Ecotin, a protease inhibitor from Pseudomonas aeruginosa, poses a problem of mixed chemistry. The site is built largely from loops, where the greasy side chains of Met77 and Met80 lie among the charges of Arg50 and Glu98 and stretches of exposed backbone. A binder has to cover nonpolar surface without stranding polar groups that would otherwise be in water.

Target sequence: AKLDEKVPYPKADAGFTRQVIHLPKQDTEDAFKVEIIAGKTLEADCNQQRLGGELEEHTLEGWGYSYYRLDKVSGPMSTMMACPGQKKEQRFIPVVGEGFLLRYNSKLPIVVYAPKDVEVRYRIWSASEKVEKAVSE

Starting nanobody: EVQLVESGGGLVQAGGSLRLSCAASGSISHFKFVGWYRQAPGKQRVVVASINKHGPAMYSNSVKGRFTISRDNAKNTVYLQMNSLKPEDTAVYYCWLKQSRKSSYWGQGTQVTVSS

Residues are numbered sequentially along each chain, without an antibody numbering scheme. Every structure and outcome here is a computed prediction, untested by experiment.

## Trial 1: positions 58 and 100

Asparagine goes in place of both Met58 and Ser100. Met58, in CDR2, lies against target residues Gln48 to Arg50 and Met77 to Thr79, while Ser100, in CDR3, grazes the target's Glu98. The variant is predicted to bind far worse and is dropped. It has no reliable pose. Losing methionine's broad packing is the likelier cause, though neither edit is tested alone.

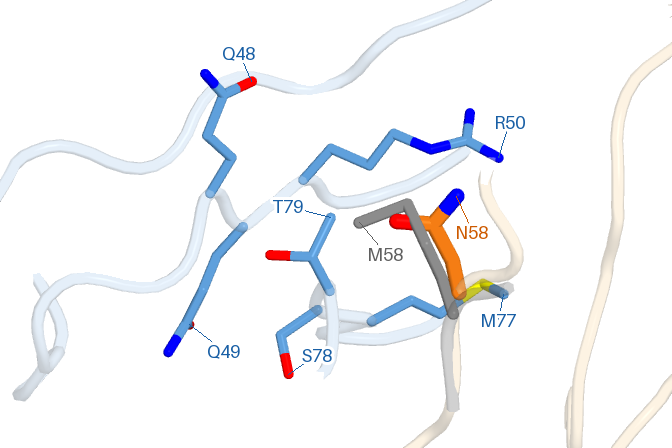
Asparagine (orange) in place of Met58 (gray), with target residues 48 to 50 and 77 to 79 in blue. The close-ups each come from a single predicted structure, whose polar contacts are dashed; the text counts only contacts that most of the models share.

## Trial 2: position 101

The edit is tyrosine in place of Arg101, a CDR3 residue that only brushes the target's Glu98. The ranking hardly moves, so arginine stays. The new ring rests on the target's Trp125, apparently without net benefit.

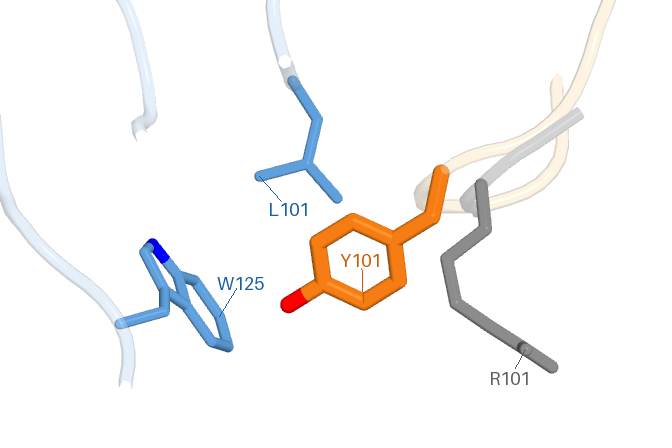
Tyrosine in place of Arg101 near target Leu101 and Trp125, with the old binder overlaid on the new pose.

## Trial 3: position 59

Asparagine is tried in place of Tyr59 in CDR2, which shares a backbone hydrogen bond with the target's Ser78 and covers its Met80. The variant is less likely to bind, by the model, and is discarded. No dependable pose emerges. Asparagine could make the same backbone bond, which suggests that the ring itself matters.

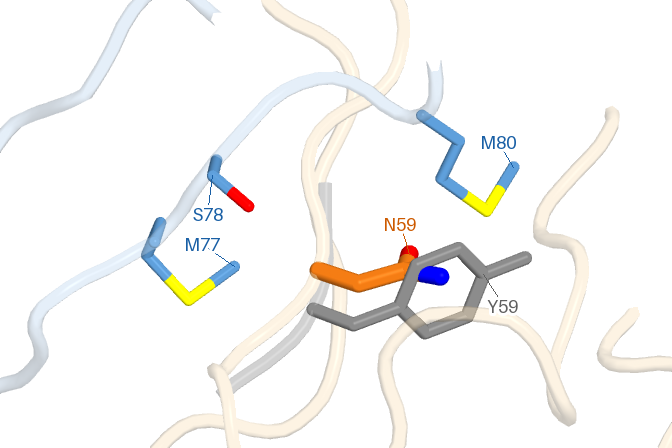
Asparagine in place of Tyr59, with target Met77, Ser78 and Met80.

## Trial 4: positions 57 and 98

Leucine goes in place of Ala57 and of Lys98. Ala57, in CDR2, skims the target's Ser78 and Thr79; Lys98, in CDR3, forms a salt bridge with the target's Glu98. The modelled interface improves greatly, and this becomes the working design.

Leu57 remains peripheral, while Leu98 lies against the target's Gly97. The binder's Val47 gains a backbone hydrogen bond to target Ser74, and its Ser50 trades a hydrogen bond with target Arg50 for packing on Met77. Covering the flat surface at a glycine may be worth more than an exposed salt bridge, but the two edits share the credit.

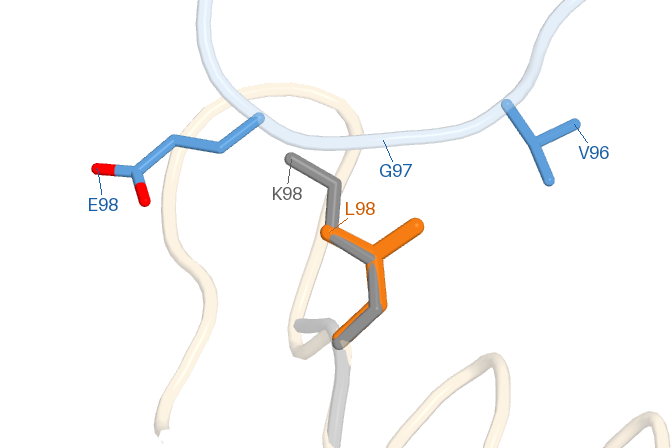
Leucine in place of Lys98 near target Val96, Gly97 and Glu98, with the old binder overlaid on the new pose.

## Trial 5: position 101

Next is tryptophan in place of Arg101. In the working design, this arginine forms a salt bridge with the target's Glu35 and a backbone hydrogen bond with its Gly99. The edit is predicted to stabilize the complex and is kept. The indole settles against the target's Leu101 and Trp125, and burying that nonpolar patch probably outweighs the lost polar contacts. Tyrosine gave no gain here, but it is smaller and was tried on a different design.

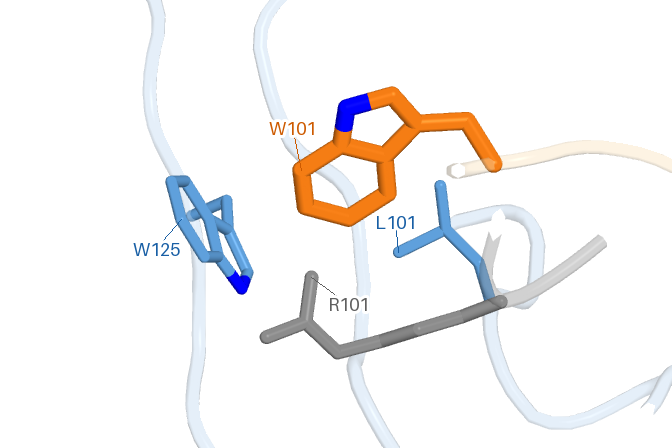
Tryptophan in place of Arg101 near target Leu101 and Trp125, with the old binder overlaid on the new pose.

## Trial 6: positions 98 and 101

This trial puts serine in place of Leu98, which covers the target's Val96 and Gly97, and glutamine in place of Trp101, which covers its Leu101 and Trp125. The variant ranks far lower and is set aside. Its pose is too uncertain to interpret. Removing two hydrophobic contacts together plausibly leaves CDR3 with little grip.

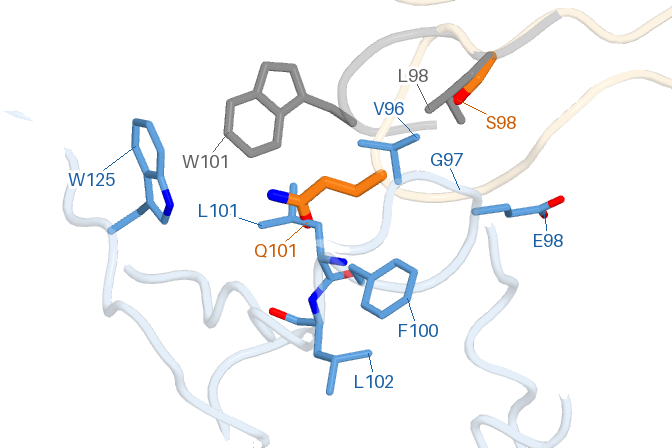
Serine in place of Leu98 and glutamine in place of Trp101, overlaid on the earlier pose, with target residues including Val96, Gly97, Leu101 and Trp125.

## Trial 7: position 57

Tyrosine goes in place of Leu57, which makes only glancing contact with the target's Ser78 and Thr79. Predicted binding is about the same, and leucine stays. The ring is just as peripheral, so its extra bulk seems to go unused.

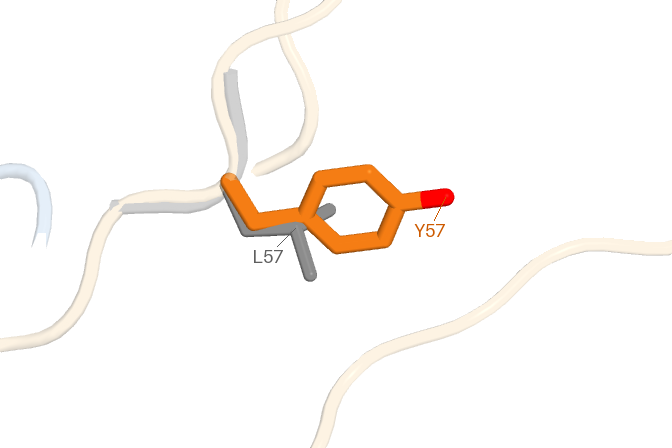
Tyrosine in place of Leu57, with no target residue near enough to draw.

## Trial 8: position 57

The edit is isoleucine in place of Leu57, at the fringe of the target's Ser78 and Thr79. The modelled interface holds steady, and the working design is unchanged. Isoleucine makes the same faint contacts, suggesting that side-chain shape matters little here.

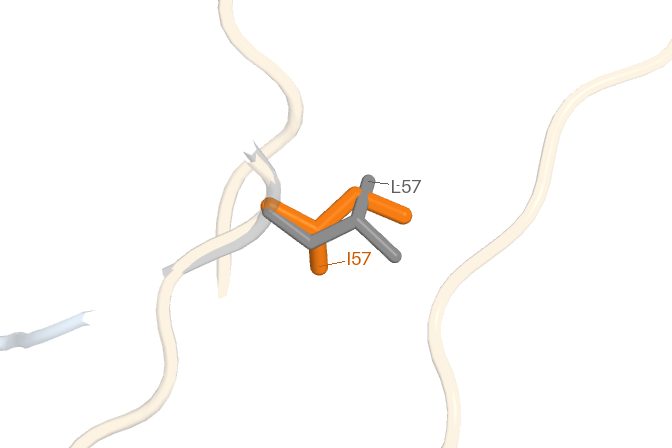
Isoleucine in place of Leu57, with no target residue within drawing range.

## Trial 9: position 56

Isoleucine is tried in place of Pro56, a CDR2 residue resting on the target's Gln48 and Thr79. This design is predicted to bind better and is carried forward. Ile56 actually touches those residues less, while the binder's Phe33 gains contact with target Met77. Removing proline's backbone constraint may let the loops settle, but the local contacts do not explain the gain.

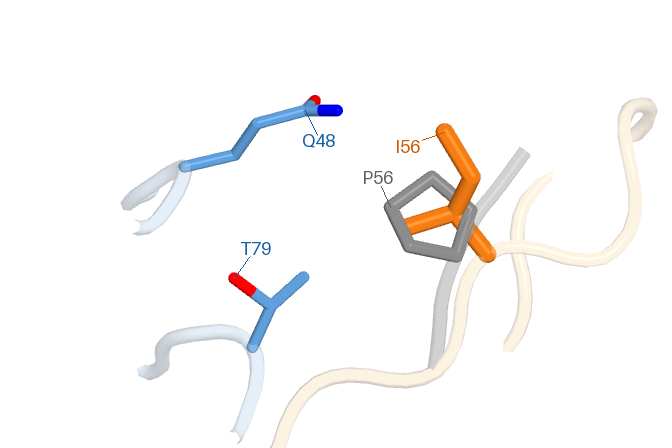
Isoleucine in place of Pro56, with target Gln48 and Thr79.

## Trial 10: position 98

Methionine goes in place of Leu98, over the target's Val96 and Gly97. The modelled interface deteriorates, so leucine stays. Methionine covers the same residues, but the binder's Trp101 loses target Trp125, and its Phe33 shifts from target Met77 to Arg50. The longer, more flexible chain may seat the binder differently.

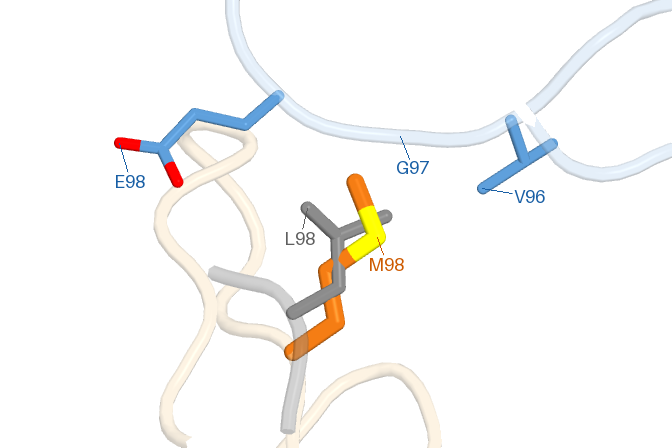
Methionine in place of Leu98, with target Val96, Gly97 and Glu98.

## Trial 11: positions 33 and 59

The edits are tyrosine in place of Phe33 and glutamate in place of Tyr59. Phe33, in CDR1, contacts the target's Met77 and Val96; Tyr59 holds its Ser78 and Met80. The pair ranks lower and is not kept. Tyr33 gives up Met77 and hydrogen-bonds to target Arg50. Glu59 retains the backbone bond but leaves Met80, a plausible cost of putting charge beside a greasy side chain.

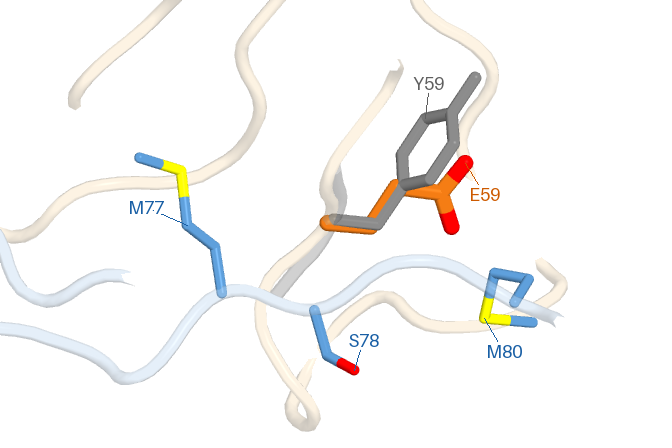
Glutamate in place of Tyr59, with target Met77, Ser78 and Met80.

## Trial 12: positions 58 and 104

Threonine goes in place of Met58, which spans the target's Gln48, Arg50 and Met77 to Thr79, and histidine in place of Ser104, a CDR3 residue hydrogen-bonded to the target's Glu54 and Glu98. The variant is much less likely to bind, by the model, and is dropped. No trustworthy pose is found. A short polar residue at 58 again accompanies a large loss, although histidine may contribute.

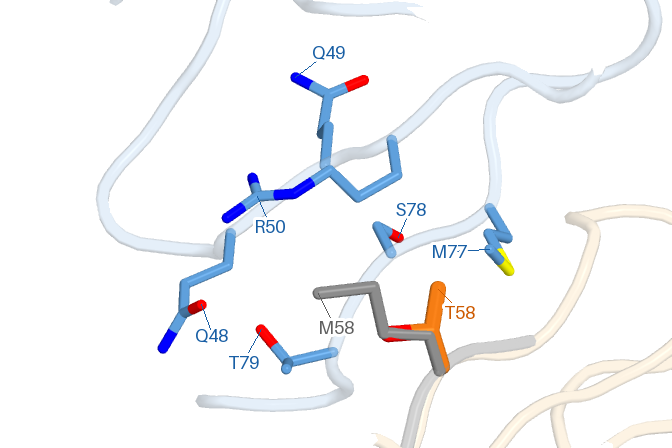
Threonine in place of Met58, overlaid on the earlier pose, with target residues 48 to 50 and 77 to 79.

## Trial 13: position 58

Leucine is tried in place of Met58, between the target segments bearing Arg50 and Met77. The two designs rank about level, and methionine stays. Leucine contacts target Gln49, Arg50, Met77 and Ser78, suggesting that this position needs nonpolar bulk more than sulfur.

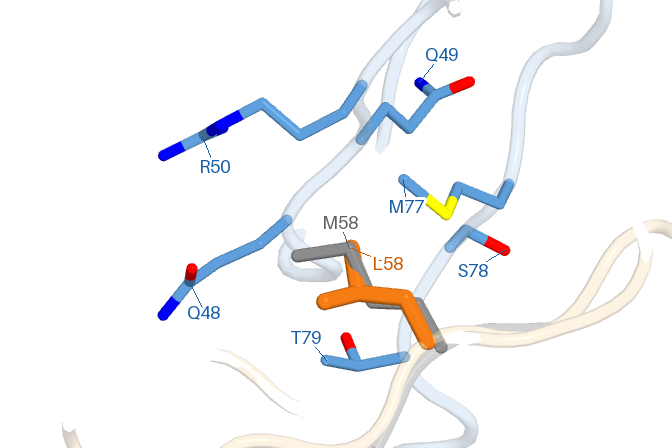
Leucine in place of Met58, with target residues 48 to 50 and 77 to 79.

## Trial 14: positions 33 and 102

This trial puts tyrosine in place of Phe33, against the target's Met77 and Val96, and glycine in place of Lys102, a CDR3 residue grazing the target's Glu98. The modelled interface improves, and both edits join the working design. Tyr33 keeps Val96 and hydrogen-bonds to target Arg50, while Gly102 lightly meets target Gly97 to Gly99. The hydroxyl, the added loop freedom or both could be responsible. The result also casts suspicion on Glu59 in trial 11.

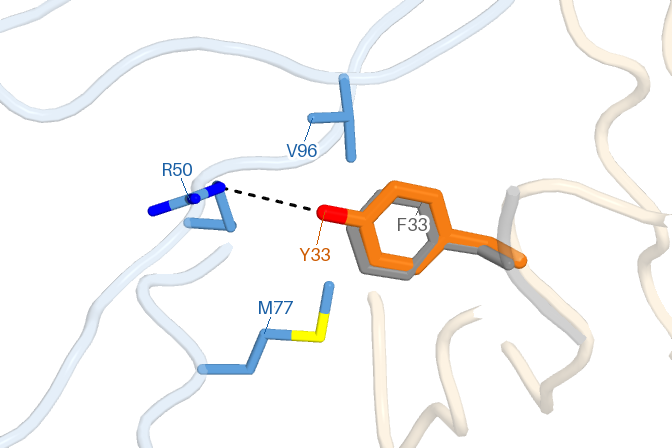
Tyrosine in place of Phe33, with target Arg50, Met77 and Val96.

## Trial 15: positions 57 and 98

Glutamine goes in place of Leu57, which skims the target's Ser78 and Thr79, and isoleucine in place of Leu98, which covers its Val96 and Gly97. The pair is predicted to destabilize the complex and is discarded. Gln57 stays peripheral, while Ile98 loses Val96. Given the tolerance seen at 57, isoleucine's branching near the backbone is the likelier problem.

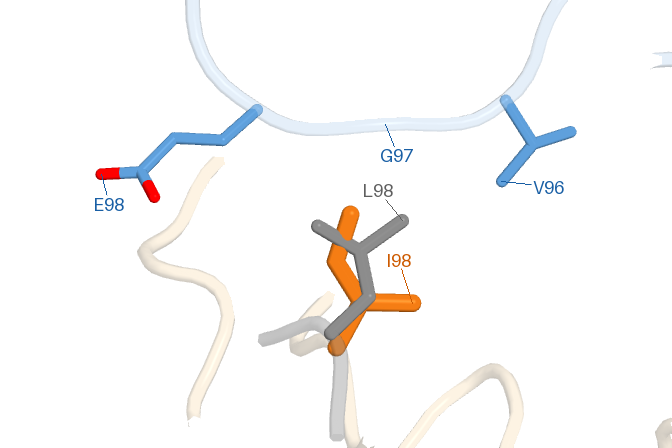
Isoleucine in place of Leu98, with target Val96, Gly97 and Glu98.

## Trial 16: position 98

Methionine in place of Leu98, over the target's Val96 and Gly97, is now tried alongside Tyr33 and Gly102. It is predicted to bind worse, and leucine remains. The local contacts persist, but the binder's Ser50 takes over from Tyr33 in hydrogen-bonding to target Arg50. As in trial 10, methionine seems to disturb its neighbours.

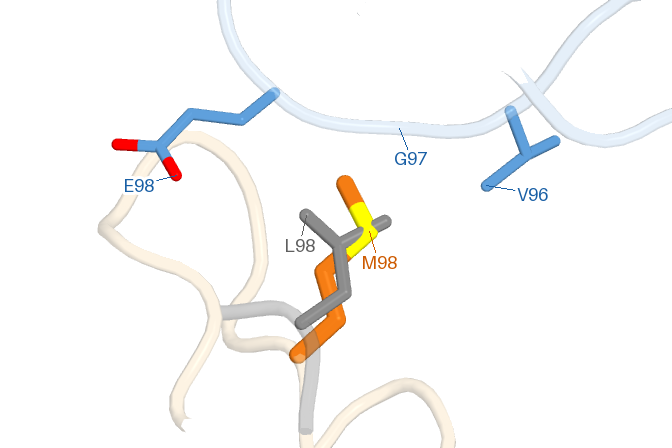
Methionine in place of Leu98, beside target Val96, Gly97 and Glu98.

## Trial 17: positions 59 and 102

The edits are leucine in place of Tyr59, which holds the target's Ser78 and Met80, and arginine in place of Gly102, which brushes its Gly97 to Gly99. The variant ranks lower and is not kept. Leu59 preserves both contacts, and Arg102 only skims target Glu98, Gly99 and Leu101, forming no salt bridge. The contacts leave the loss unexplained.

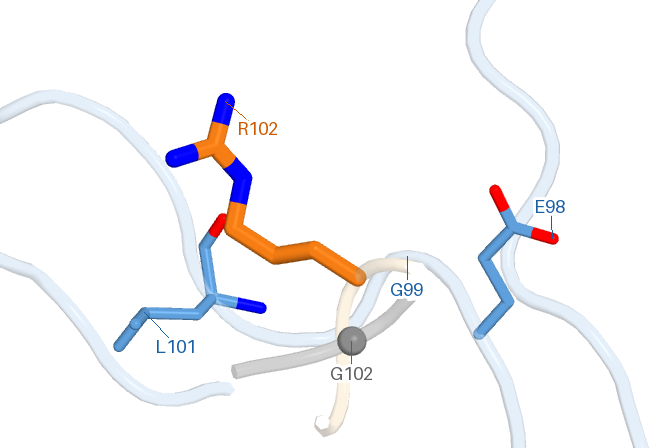
Arginine in place of Gly102, with target Glu98, Gly99 and Leu101.

## The resulting design

The best design comes from trial 14 and carries Tyr33, Ile56, Leu57, Leu98, Trp101 and Gly102. It ranks far higher than the start, with a confidently predicted interface.

Final nanobody: EVQLVESGGGLVQAGGSLRLSCAASGSISHFKYVGWYRQAPGKQRVVVASINKHGILMYSNSVKGRFTISRDNAKNTVYLQMNSLKPEDTAVYYCWLLQSWGSSYWGQGTQVTVSS

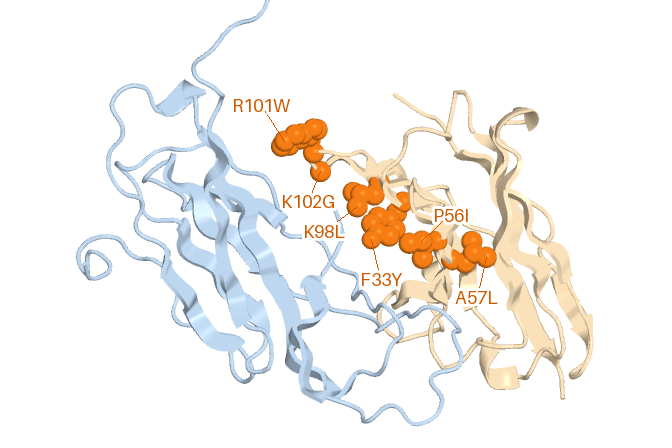
The final complex, with the target pale blue, the binder pale orange and side chains that differ from the start as orange spheres.

## What this target wants

In CDR2, the predictions favor methionine or leucine at 58, bridging the target's Arg50 and Met77, and tyrosine at 59, covering its Met80 and pairing with the Ser78 backbone. Isoleucine is preferred to proline at 56, while 57 accepts several side chains.

In CDR3, they favor leucine at 98 over the target's Val96 and Gly97, and tryptophan at 101 against its Leu101 and Trp125. Gly102 is favored together with Tyr33 in CDR1, which reaches target Arg50. Polar support comes from the binder's Val47, Lys64, Ser104 and Trp106, hydrogen-bonded to target Ser74, Ser78, Glu98 and Glu54 respectively.

The predictions argue against methionine at 98 and probably isoleucine too, and against polar replacements at 58, 59, 98 and 101, though most of those were tried in pairs. On this surface, they favor well-fitted nonpolar contacts over the salt bridges those contacts replace.